A binder for this site on a HIT family protein from Bacillota faced a mixed chemical problem: leucine, isoleucine and proline side chains lay among acidic loops, so it had to cover nonpolar surface while accommodating negative charge. The starting design, a 68-residue minibinder, met the site with two helices.

Target sequence: MECLGCNLANKNLPVHVVFEDEYVCCFLDHEPFNEGHIMILPKKHVYDVEELDENTAGSIMNASILLSKAIKKLFNPDGITICQNGGIFNELTHYHMHVVPRYKGQSFADFYSEDEIIIEDETKLKETAGELMEVISKLNK

Starting binder sequence: SEADRRARSWHLMLKLAKRVAERHGIKLTKQLRSEAVQAAFFANGGRYELVTEEEMLRNLREARRALQ

All structures and binding effects described here were computed, not measured. Each variant carried one substitution in the binder and was compared with the reference, the best design up to that point.

Q38M replaced a helix 2 glutamine that lay against target Leu4 and Leu13 and hydrogen-bonded to Asn7. Binding was predicted to be preserved, and the reference stood. Methionine touched the same residues plus target Glu2, but the hydrogen bond disappeared, as did binder Glu35's contact with Leu4 and binder Lys30's bond to the target Glu31 backbone. Gains and losses may have cancelled.

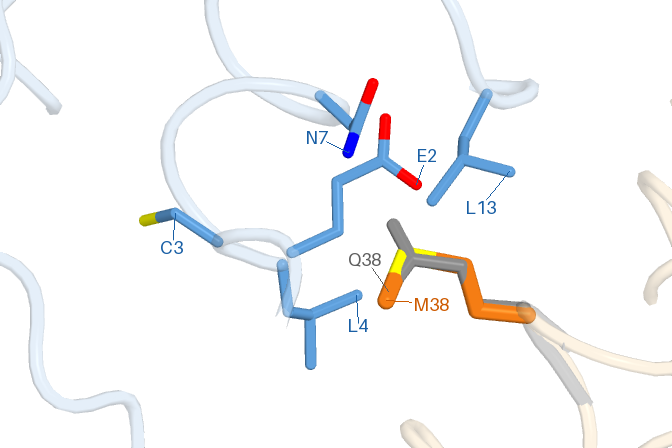
Q38M beside target Glu2, Cys3, Leu4, Asn7 and Leu13, with the old side chain gray, the new one orange and target residues blue. Dashes in these pictures mark polar contacts in a single prediction; the text counts only contacts that most of the models share.

S34M lengthened a helix 2 serine that rested on target Leu4. The variant's predicted grip was tighter than before, and it became the reference. Methionine reached target Leu8 as well as Leu4. Covering these leucines with a flexible, nonpolar chain probably outweighed the loss of backbone hydrogen bonds from binder Lys30 and Gln31 and of binder Arg33's contact with target Ile119.

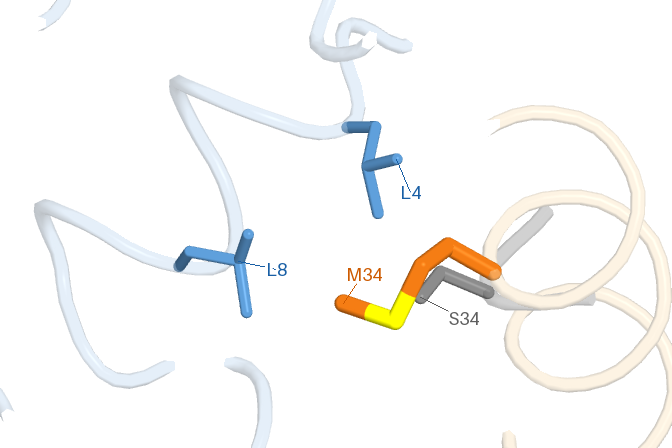
S34M with target Leu4 and Leu8.

M13I altered a helix 1 methionine with no lasting target contact. This variant was predicted to bind more loosely and was dropped. Isoleucine also stayed clear of the target, and binder Gln31 regained its backbone hydrogen bond to target Glu91, so the contacts did not explain the decline.

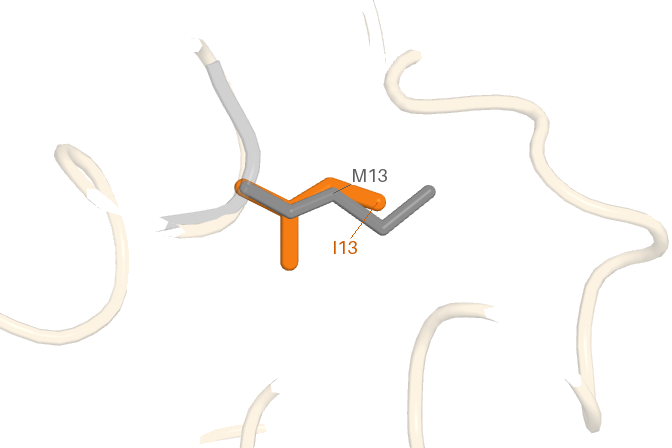
M13I, with no target residue near enough to draw.

Q38M was then tried alongside Met34, with Gln38 still against target Leu4, Asn7 and Leu13. The computed effect was favorable, and the variant became the reference. Methionine packed against all of them without the hydrogen bond to Asn7. About one helical turn from Met34, it may have completed a continuous nonpolar face, which would explain why it helped only now.

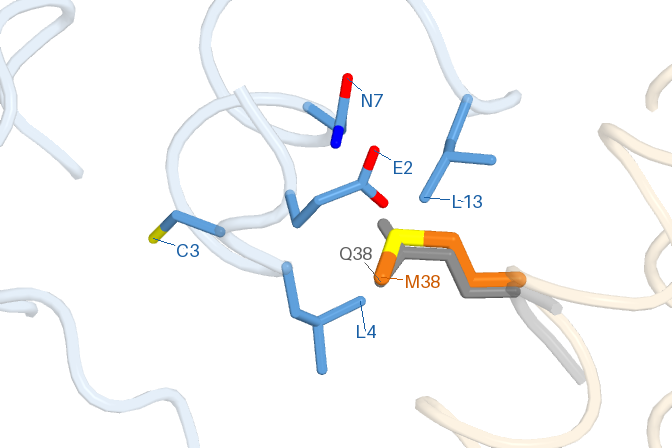
Q38M with target Glu2, Cys3, Leu4, Asn7 and Leu13.

S9A changed a helix 1 serine that made no consistent contact with the target. In this model, it appeared to leave the binder no better or worse at binding, and it was not kept. Alanine likewise made no steady contact, and a lost salt bridge between binder Lys27 and target Glu114 carried no evident cost.

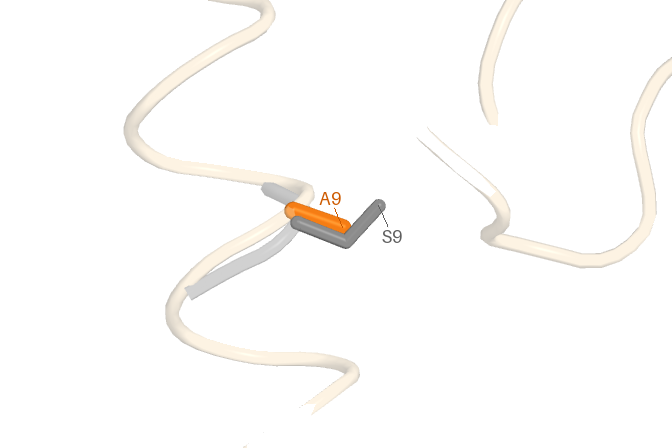
S9A, with no target residue close enough to show.

E35S shortened a helix 2 glutamate that leaned on target Leu4. Predicted binding was impaired, so Glu35 stayed. Serine only grazed target Met1 and Leu4, suggesting that glutamate's longer carbon stem had provided useful cover for the leucine.

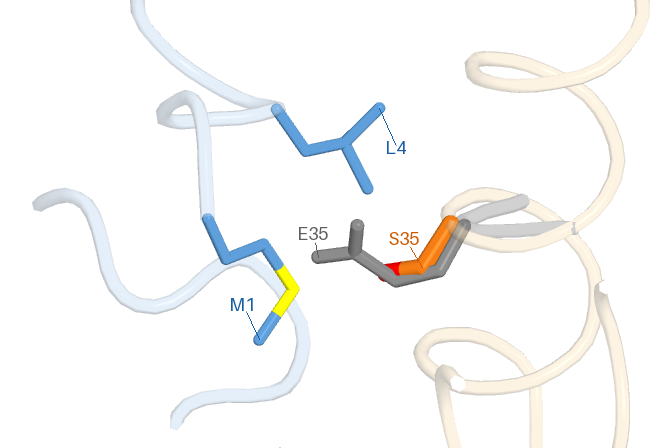
E35S with target Met1 and Leu4.

W10E put an acid in place of the helix 1 tryptophan lying across target Leu13, Pro14 and His30. The modelled grip was far looser than before, and the variant was discarded. No reliable bound arrangement emerged, so its contacts could not be read. Presumably a small, charged group could not replace a broad ring on this largely nonpolar patch.

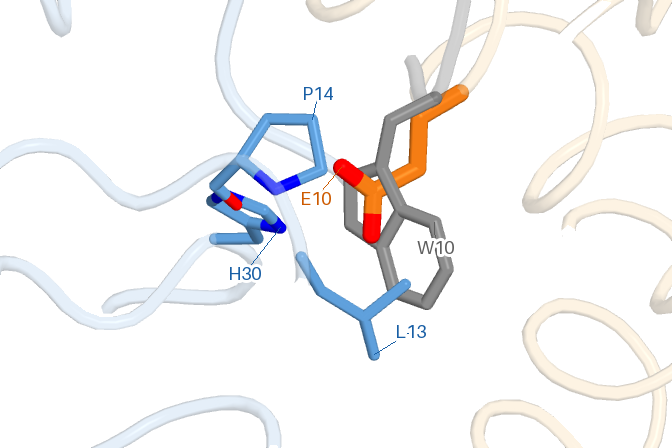
W10E with target Leu13, Pro14 and His30.

K30D reversed the charge of a helix 2 lysine that formed a salt bridge with target Asp29 and lay along Glu31. The variant was predicted to bind much more weakly and was rejected. Aspartate sat near the like charge of target Glu31, and binder Leu14 lost touch with target Ile119. Attraction to this acidic loop had probably turned into repulsion.

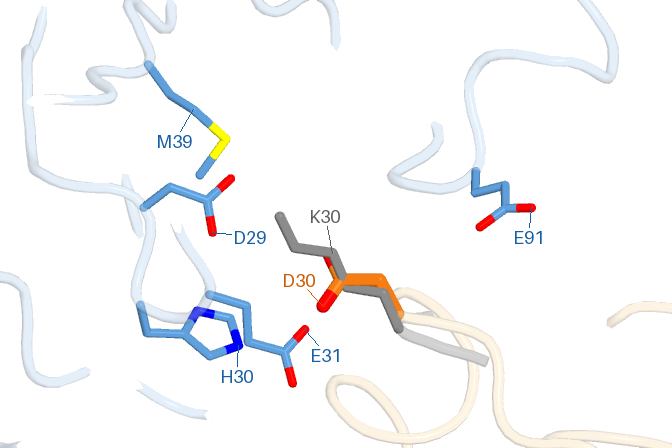
K30D with target Asp29, His30, Glu31, Met39 and Glu91.

A7G removed the methyl group of a helix 1 alanine that just brushed target Pro14 and Glu122. The calculation indicated essentially no effect, and the reference was unchanged. Glycine remained in marginal contact with both, so the methyl group apparently contributed little.

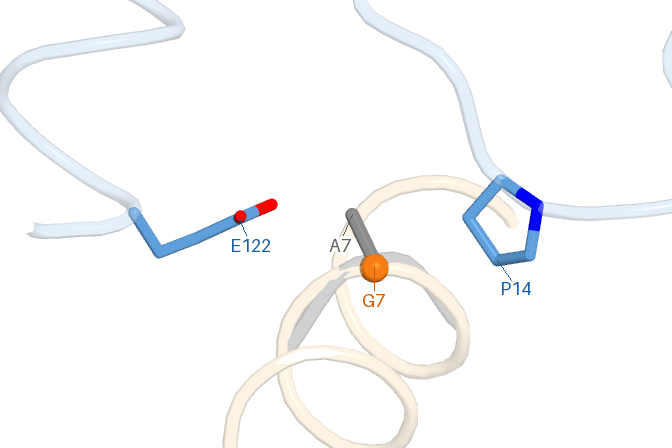
A7G with target Pro14 and Glu122.

L14M exchanged a helix 1 leucine nestled against target His30 and Ile119. The binder was predicted to be about as good at binding as before, and Leu14 was retained. Methionine only skimmed target His30, Glu31 and Ile119, suggesting some tolerance for looser nonpolar packing here.

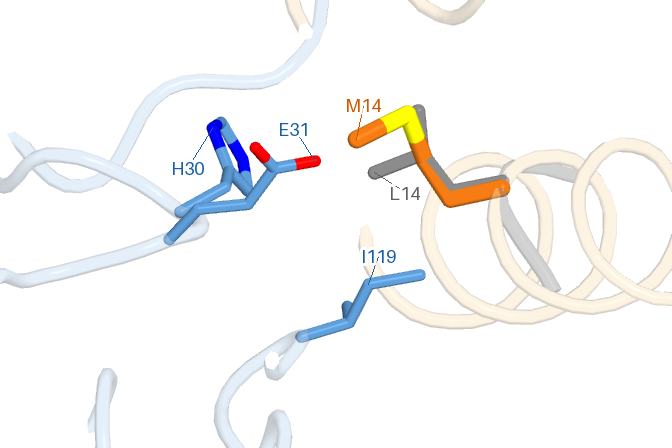
L14M with target His30, Glu31 and Ile119.

A7P returned to the alanine at the fringe of target Pro14 and Glu122. Binding was predicted to be severely impaired, and the substitution was abandoned. The complex could not be modelled with confidence. Since glycine had been tolerated, the likely cause was proline's rigid ring and missing backbone NH, which could distort helix 1.

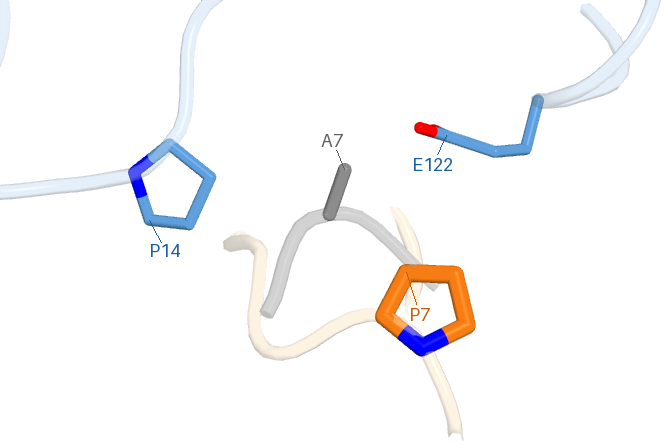
A7P with target Pro14 and Glu122.

W10T placed a small, uncharged residue where tryptophan spanned target Leu13, Pro14 and His30. Its expected grip was much looser, so Trp10 remained. Threonine retained only Pro14, and binder Met34 lost target Leu8, although binder Gln31 picked up target Leu92. Together with W10E, this suggested that losing the large ring was costly even without added charge.

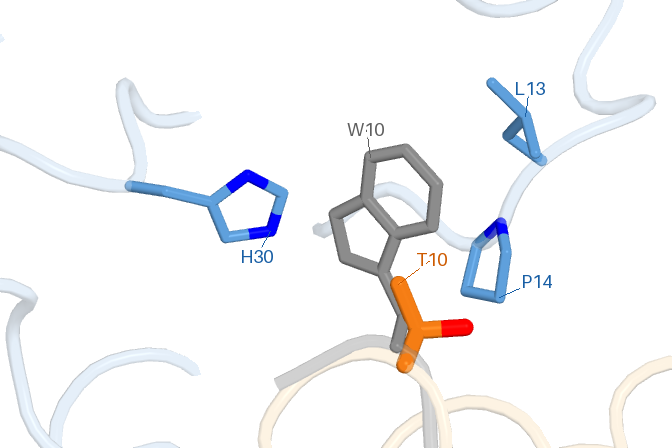
W10T with target Leu13, Pro14 and His30.

Q31S trimmed a helix 2 glutamine that, in the current reference, touched target Glu91 and hydrogen-bonded to its backbone. The variant was computed to be a looser binder and was set aside. Serine kept the contact but not the bond, probably because it lacked the reach.

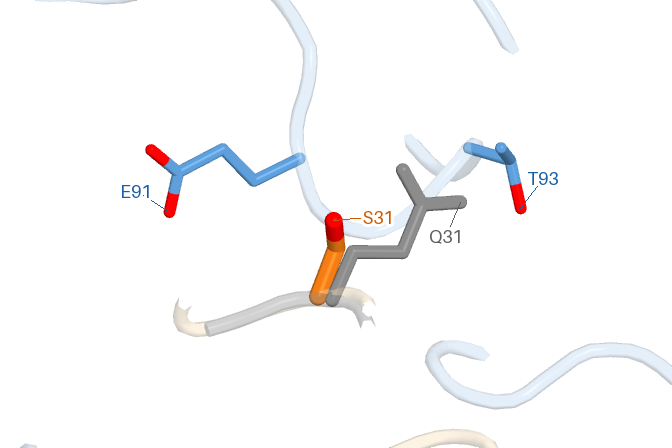
Q31S with target Glu91 and Thr93.

V37A shrank a helix 2 valine that had no persistent target contact. The predicted effect was favorable, making this the new reference. Alanine made no steady contact either, while binder Trp10 lost target His30, binder Leu14 lost Ile119, and binder Lys18 lost its hydrogen bond to the Ile117 backbone. The contacts did not account for the gain, though alanine's stronger preference for helices may have helped.

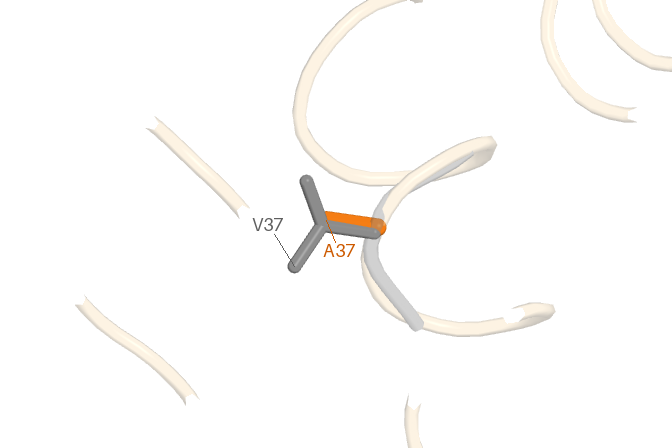
V37A, with no target residue within drawing range.

M13I was revisited with Ala37 in place, Met13 still making no stable target contact. This time the modelled binding was no better or worse, and the reference stood. Isoleucine again stayed off the target, and nothing in the contacts explained why its earlier penalty had vanished.

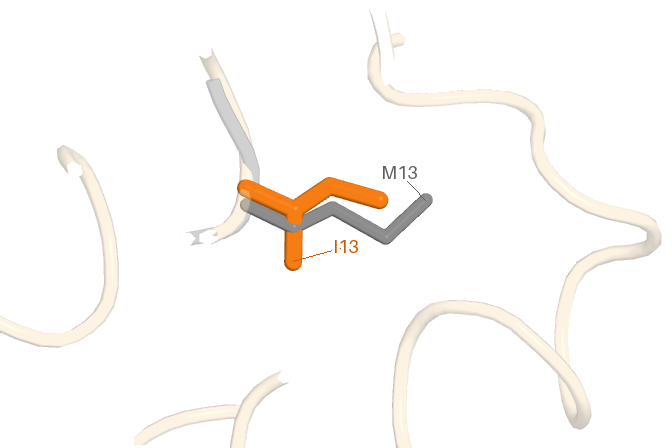
M13I, with no target residue nearby to display.

K15L replaced a helix 1 lysine that lightly touched target Ile119. Predicted binding was preserved, and the substitution was not adopted. Leucine settled against Ile119, and binder Leu28 gained contact with target Ile117, but extra nonpolar contact on this loop seemed to bring no net benefit.

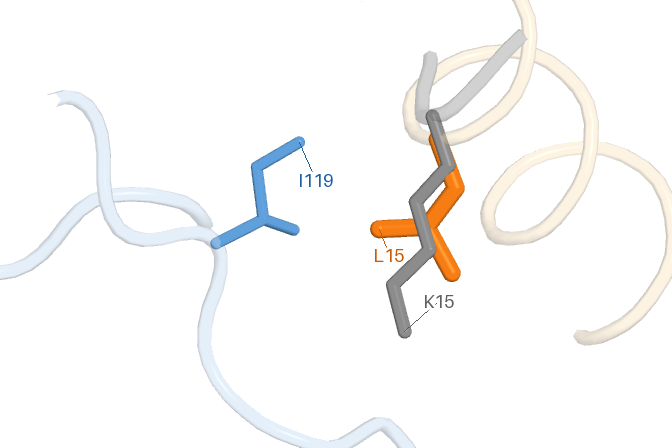
K15L with target Ile119.

The best design combined S34M, V37A and Q38M. It was predicted to bind far better than the starting design, with a confidently modelled interface.

Final binder sequence: SEADRRARSWHLMLKLAKRVAERHGIKLTKQLRMEAAMAAFFANGGRYELVTEEEMLRNLREARRALQ

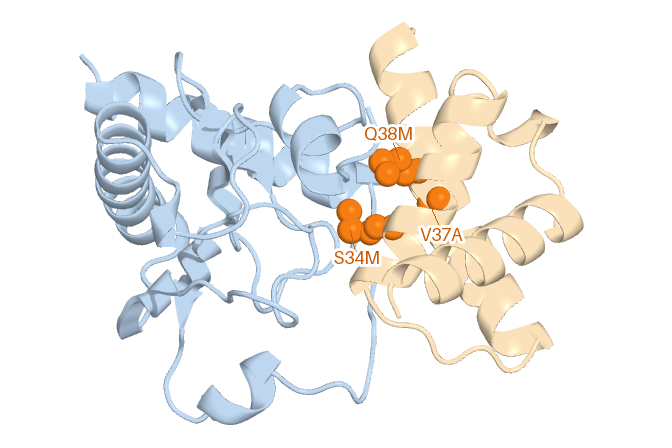
The final complex, with the target pale blue, the binder pale orange and side chains that differ from the start shown as orange spheres.

For this target, the predictions favored broad nonpolar coverage bordered by complementary charges. The binder's methionines at 34 and 38 together covered target Leu4, Asn7, Leu8 and Leu13, while position 10 called for a large ring such as tryptophan over Leu13 and Pro14. A positive side chain suited binder position 30, facing target Asp29. Glutamine at 31 and glutamate at 35 fared better than serine, and alanine at 37 better than valine.

Binder Phe41 and Phe42 also packed around target Leu13, binder His11 met target Asp121 and Glu122, and salt bridges joined binder Arg33 to target Glu31 and binder Asp4 to target Lys126, though none of these was varied. The predictions argued most strongly against a small or acidic residue at binder position 10, negative charge at 30 and proline at 7.